# Substitutions in a minibinder against Ap4A hydrolase

The starting design is a 92-residue minibinder that lays its first helix and second strand against diadenosine tetraphosphate (Ap4A) hydrolase from Hyphomicrobiales. All structures and effects on binding come from a model, and none has been tested in an assay.

Target sequence: MSDFVLDTRLEADTFPLCELELCTVRLAKDANYPWLIMIPKVAGIAELIDLCGQDQHRLTDEIARISTALQSVTQCDKLNVAALGNMVRQLHIHVIARYETDAAWPGPIWGVNPAADYETDKADELIEKIKNALG

Starting binder sequence: MEKYNVYLYFKVKDLEEGFDILYEAWKYLFREKGLKGIDWMLDLGKDKDGNNYMDLEFAGVTKKETKYFKEFMEMMKEELKDGEARIEIEKS

On the binder's helix, Phe19, Tyr23, Trp26 and Phe30 cover a target surface that includes Leu48, His57, Thr60, Ile63 and Ala64. The following loop passes target Glu47 and Ile49. The binder's second strand then pairs with a target strand, with backbone hydrogen bonds from Trp40, Leu42 and Leu44 to target Ala83, Val81 and Leu79, respectively. Binder Asp43 adds a salt bridge to target Lys78 and a hydrogen bond to Asn80.

Each mutant is built on the best design so far, called the current lead, and compared with it. Substitutions are always in the binder.

## The helix, the strand and the loop between them

With Phe19 to Gln on the binder, predicted affinity decreases sharply relative to the current lead, here the starting design. The Phe ring on the first helix rests against target Ile63, Ala64, Ser67 and Val81, whereas the mutant cannot be placed on the target with confidence. A polar amide is probably a poor replacement on this mostly nonpolar patch.

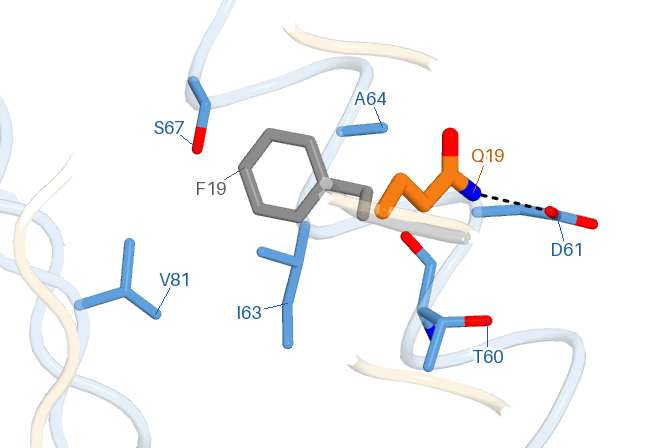
Phe19 to Gln near target Ile63, Ala64, Ser67 and Val81, with the old side chain in gray, the new one in orange and target residues in blue. These views use one predicted model apiece and draw its polar contacts as dashes; only those that persist from model to model count as bonds in the text.

Against the current lead, the Leu44 to Asn mutant loses on predicted affinity. This strand position keeps its backbone hydrogen bond to target Leu79, and binder Leu15 gains contact with that same residue. The contacts do not explain the loss, although Asn is more polar than Leu and generally less suited to a strand.

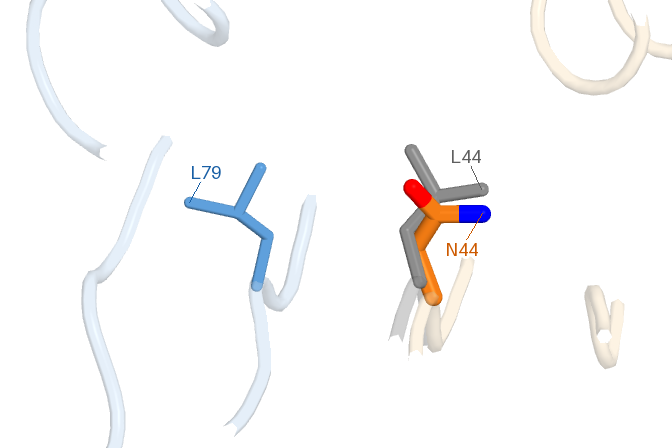
Leu44 to Asn beside target Leu79.

The Lys36 to Gln mutant is predicted to bind about as tightly as the current lead. Both side chains lie against target Ile49 from the binder's loop. Their methylene groups may provide similar packing, with little need for the positive charge.

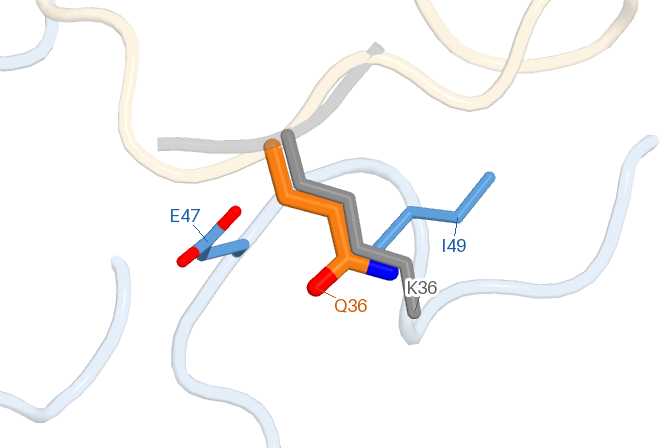
Lys36 to Gln near target Glu47 and Ile49.

## The helix and its adjoining loop

Under Leu15 to Met together with Arg31 to His, the binder's predicted affinity moves upward, and this mutant becomes the current lead. Near the start of the helix, Leu15 only grazes target Thr68, while the flexible Met reaches Gln71 and Leu79. At the far end, Arg31 contacts target Gly53 and hydrogen-bonds to its backbone, whereas His merely brushes Gly53 and Gln56. Binder Trp40 also gains contact with target Leu48. The added packing may outweigh the lost hydrogen bond, but neither substitution can be credited alone.

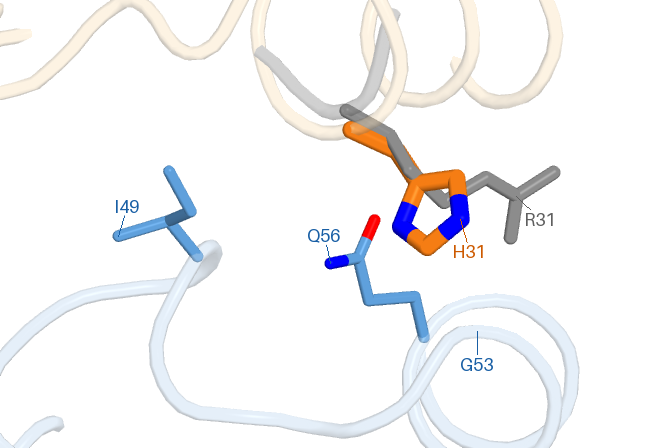
Arg31 to His near target Ile49, Gly53 and Gln56.

For Met15 to Phe, predicted binding deteriorates. Met settles against target Gln71 and Leu79, but Phe makes only glancing contact with them, and a new contact between binder Met41 and target Asn80 does not compensate. The site appears to suit a slender, flexible side chain better than a rigid ring.

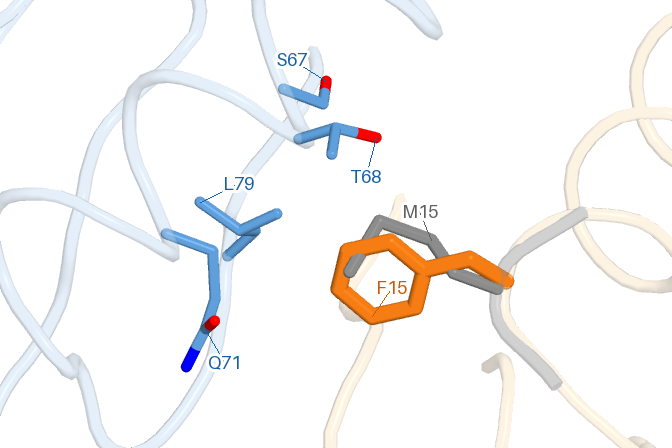
Met15 to Phe near target Ser67, Thr68, Gln71 and Leu79.

With Tyr23 to Ser, computed affinity roughly matches that of the current lead, which is retained. Tyr spans target His57 and Thr60 from the middle of the helix, while Ser touches only Thr60. The ring's contact with His57 therefore seems to contribute little.

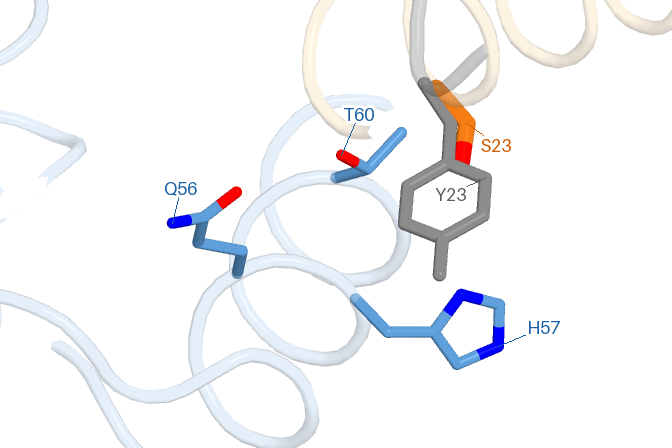
Tyr23 to Ser near target Gln56, His57 and Thr60.

Against the current lead, the Gly37 to Ala mutant loses on modelled affinity. The backbone of Gly37 hydrogen-bonds to target Glu47, but Ala loses that bond and scarcely meets the residue. Glycine permits backbone angles that other residues disfavor, and the loop may need that freedom to approach Glu47.

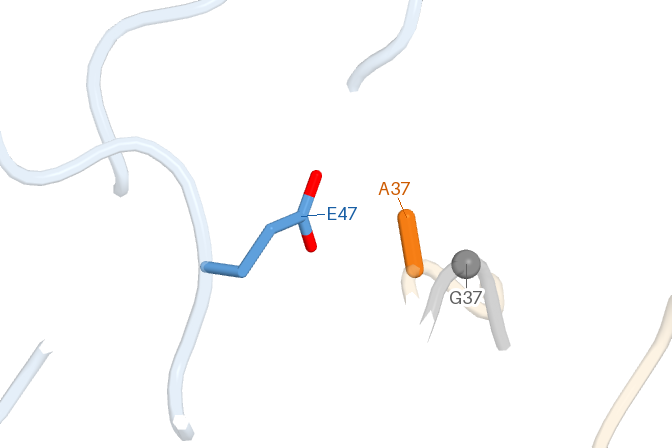
Gly37 to Ala beside target Glu47.

## The paired strand and surrounding contacts

The Leu42 to Lys mutant is expected to bind far less tightly than the current lead. Leu42 meets target Val81 through both backbone hydrogen bonding and side-chain packing, and with Lys the model finds no reliable arrangement of the complex. Placing a charge against a nonpolar residue in the middle of the pairing is the likely cost.

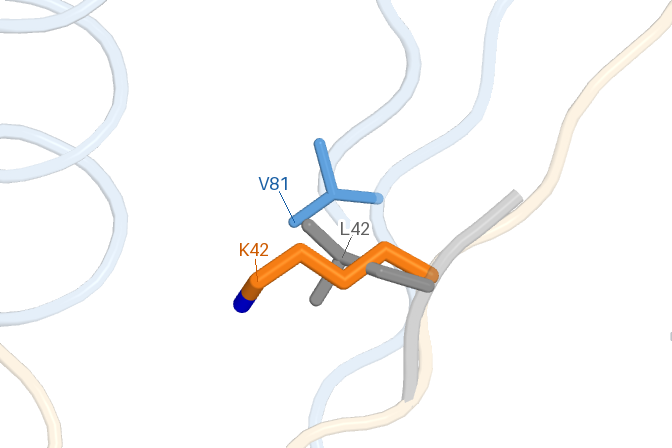
Leu42 to Lys beside target Val81.

Under Phe19 to Ser, predicted affinity moves steeply downward. Ser hydrogen-bonds to the backbone of target Thr60 but gives up the ring's packing against Ile63, Ala64 and Ser67. New contacts from binder Leu22, Met41 and Leu44 do not make up the difference. Together with the Gln mutant, this suggests that the helix needs hydrophobic bulk here.

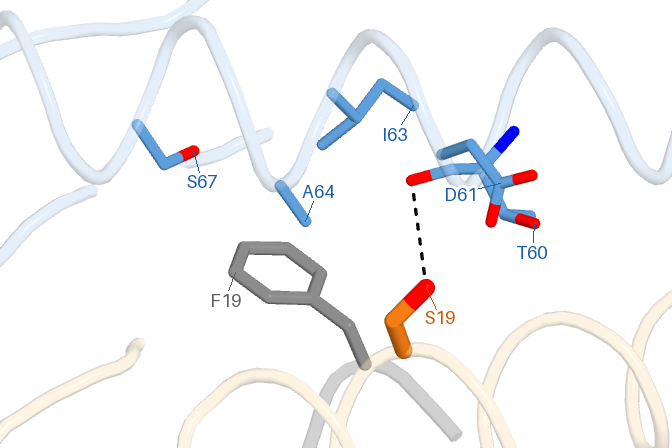
Phe19 to Ser near target Thr60, Ile63, Ala64 and Ser67.

For Trp40 to Tyr, modelled binding deteriorates severely. Trp reaches from the strand to target Leu48, Val81, Ala82, Ala83 and Ile93. Tyr preserves the backbone bond to Ala83 and still touches Leu48 and Ala83, but loses Val81, Ala82 and Ile93. A smaller ring with a polar tip apparently cannot fill the hydrophobic space that the indole occupies.

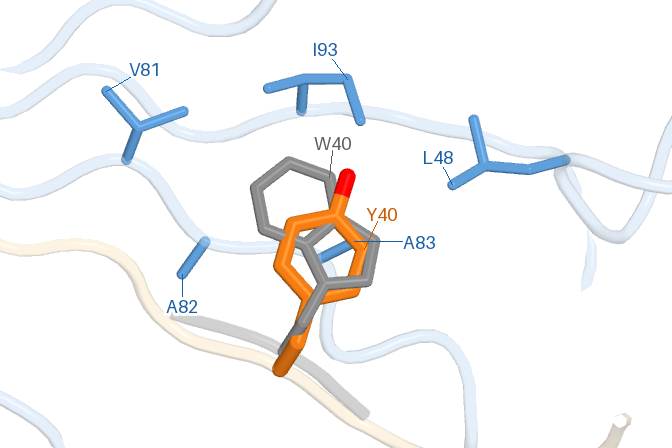
Trp40 to Tyr among target Leu48, Val81, Ala82, Ala83 and Ile93.

With Leu35 to Ile, predicted affinity stays about level with the current lead, and the substitution is not kept. Either residue at this loop position only skims target Ile49, so a change in branching probably matters little to the interface.

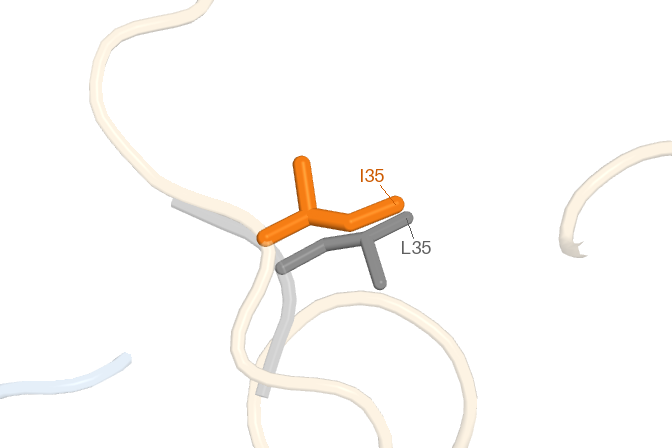
Leu35 to Ile, with no target residue close enough to be drawn.

Against the current lead, the Leu42 to Ile mutant roughly ties on predicted affinity, so Leu stays. Ile preserves both the backbone bond and the packing at target Val81, and binder Met15 gains contact with target Thr68. An aliphatic side chain of the same size appears to serve equally well.

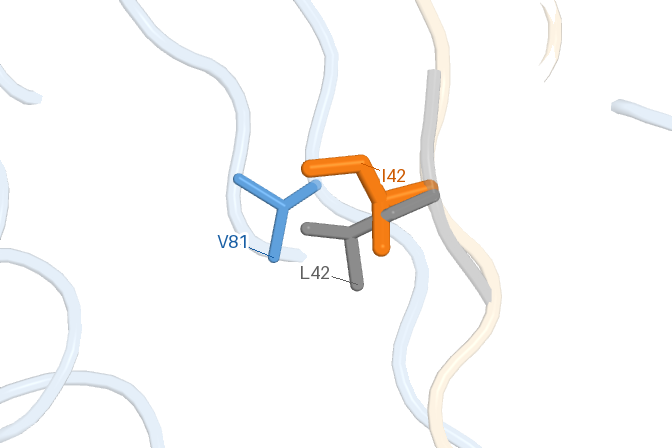
Leu42 to Ile beside target Val81.

The mutant combining Leu42 to Ala with Leu44 to Val is predicted to bind less tightly than the current lead. The backbone bonds to target Val81 and Leu79 survive, but Ala42 no longer packs against Val81. Binder Phe19 picks up contact with Val81, and Met41 with target Asn80. Reduced hydrophobic volume is a plausible cause, though the effects of the substitutions cannot be separated.

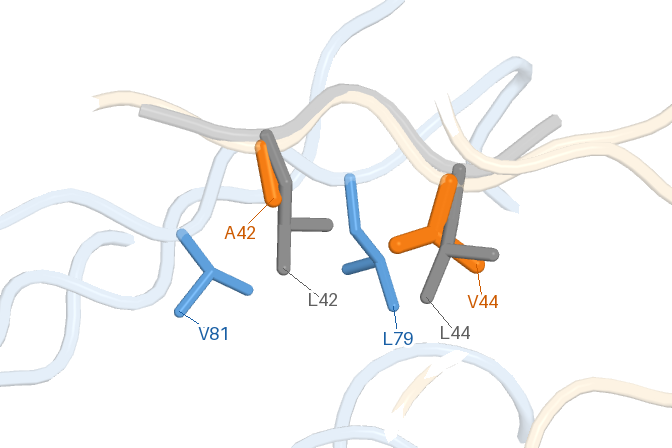
Leu42 to Ala and Leu44 to Val beside target Val81 and Leu79.

Under Asp39 to Asn, computed affinity moves downward. In the current lead, this strand residue lies against target Leu84 and hydrogen-bonds to the backbone of Gly85. Asn keeps the Leu84 contact but loses the bond. The shapes are nearly identical, so the carboxylate probably matters as the stronger acceptor for a backbone NH.

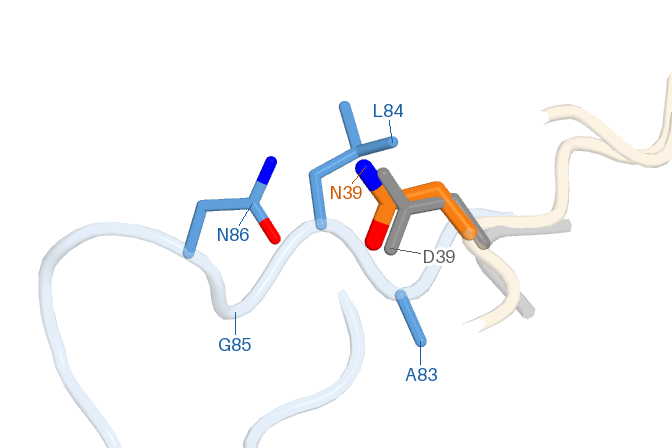
Asp39 to Asn near target Ala83, Leu84, Gly85 and Asn86.

For Leu42 to Phe, predicted binding deteriorates. Phe maintains the backbone bond and packing at target Val81, but binder Trp26 loses contact with target Thr60. The larger ring may displace the neighboring helix slightly. Across the mutants at position 42, a medium-sized aliphatic residue seems to fit best.

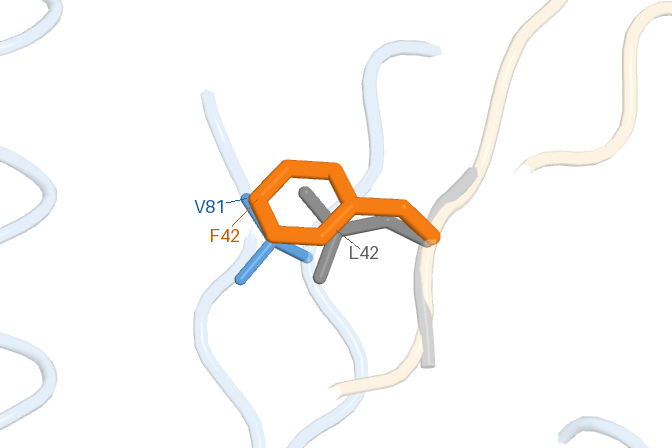
Leu42 to Phe beside target Val81.

With Leu44 to Ala, predicted affinity decreases greatly relative to the current lead. The backbone bond to target Leu79 persists and binder Met41 gains contact with target Asn80, but binder Asp39 loses its bond to target Gly85. The local contacts do not account for so large an effect. Since Asn is also unfavorable here, and Val appears only in a less favored combination, the bulk and hydrophobicity of Leu may help hold the strand in position.

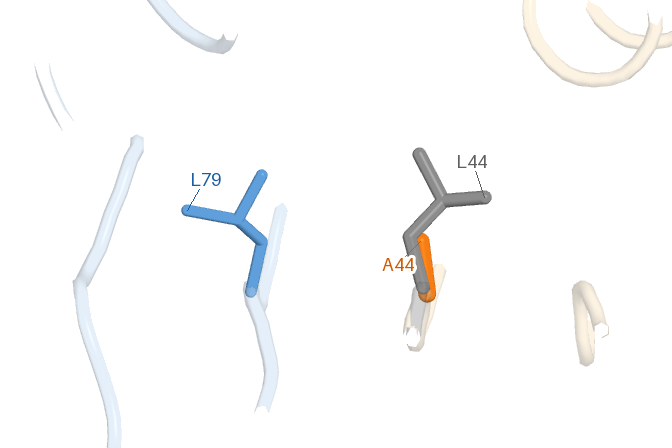
Leu44 to Ala beside target Leu79.

## The helix face and the third strand

Against the current lead, the Trp26 to Phe mutant wins on predicted affinity and replaces it. Trp on the helix touches target Leu48, Leu59, Thr60 and Ile63, while Phe keeps only Leu48 and Thr60. The contacts alone do not explain the gain. The smaller ring may let the helix sit with less crowding.

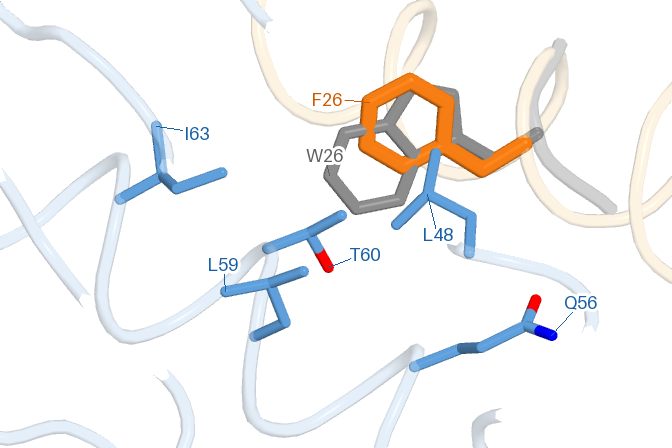
Trp26 to Phe near target Leu48, Gln56, Leu59, Thr60 and Ile63.

The Glu57 to Phe mutant is predicted to bind more tightly than the current lead and is carried forward. Neither residue at this position on the binder's third strand makes a persistent target contact, but binder Met41 now packs against target Trp110. The effect is probably indirect, perhaps because the ring supports Met41 better than a charged side chain does.

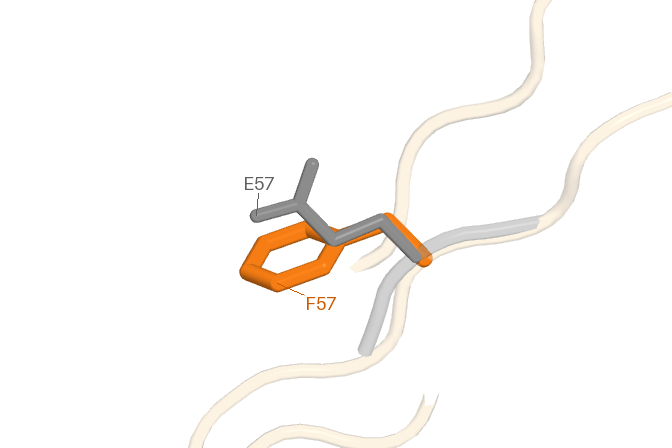
Glu57 to Phe, with no target residue close enough to be drawn.

## What the target favors

The best design overall carries Leu15 to Met, Trp26 to Phe, Arg31 to His and Glu57 to Phe. It is predicted to bind far better than the starting design, and its interface is modelled with confidence.

Final binder sequence: MEKYNVYLYFKVKDMEEGFDILYEAFKYLFHEKGLKGIDWMLDLGKDKDGNNYMDLFFAGVTKKETKYFKEFMEMMKEELKDGEARIEIEKS

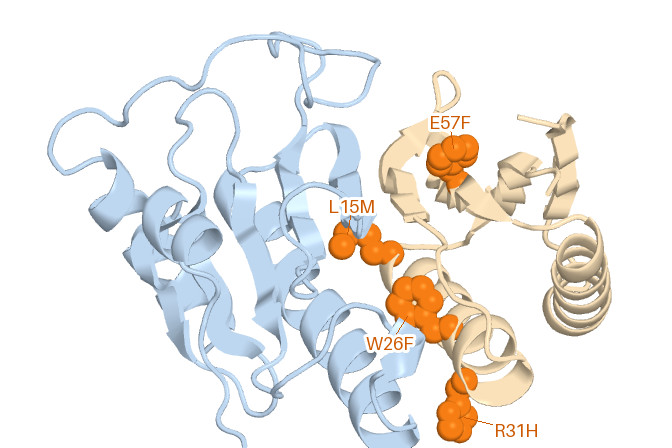
The final complex, with the target in pale blue, the binder in pale orange and side chains that differ from the start as orange spheres.

The predictions favor a binder strand paired with target Leu79, Val81 and Ala83 and supported by well-fitted hydrophobic side chains. On that strand they favor Trp40 reaching target Leu48 and Ile93, Leu or Ile at position 42 against target Val81, and Leu at position 44. Binder Asp39 and Gly37 supply hydrogen bonds to target Gly85 and Glu47, respectively. Binder Asp43 retains its salt bridge to target Lys78, though its importance is untested.

On the helix, the predictions favor Phe19 against target Ile63 and Ala64, a flexible Met15 beside target Gln71 and Leu79, and Phe over Trp at position 26 near target Leu48. Binder Phe57 appears to help from outside the interface, while positions 23, 35 and 36 tolerate the substitutions tried.

The changes to avoid, according to the model, are polar residues at binder position 19, a charge at 42, a smaller ring at 40, and small or polar residues at 44. Rings at 15 or 42, Ala at 37 and Asn at 39 are also disfavored. Filling each site with a side chain of the appropriate size and polarity appears to matter more than touching as much of the target as possible.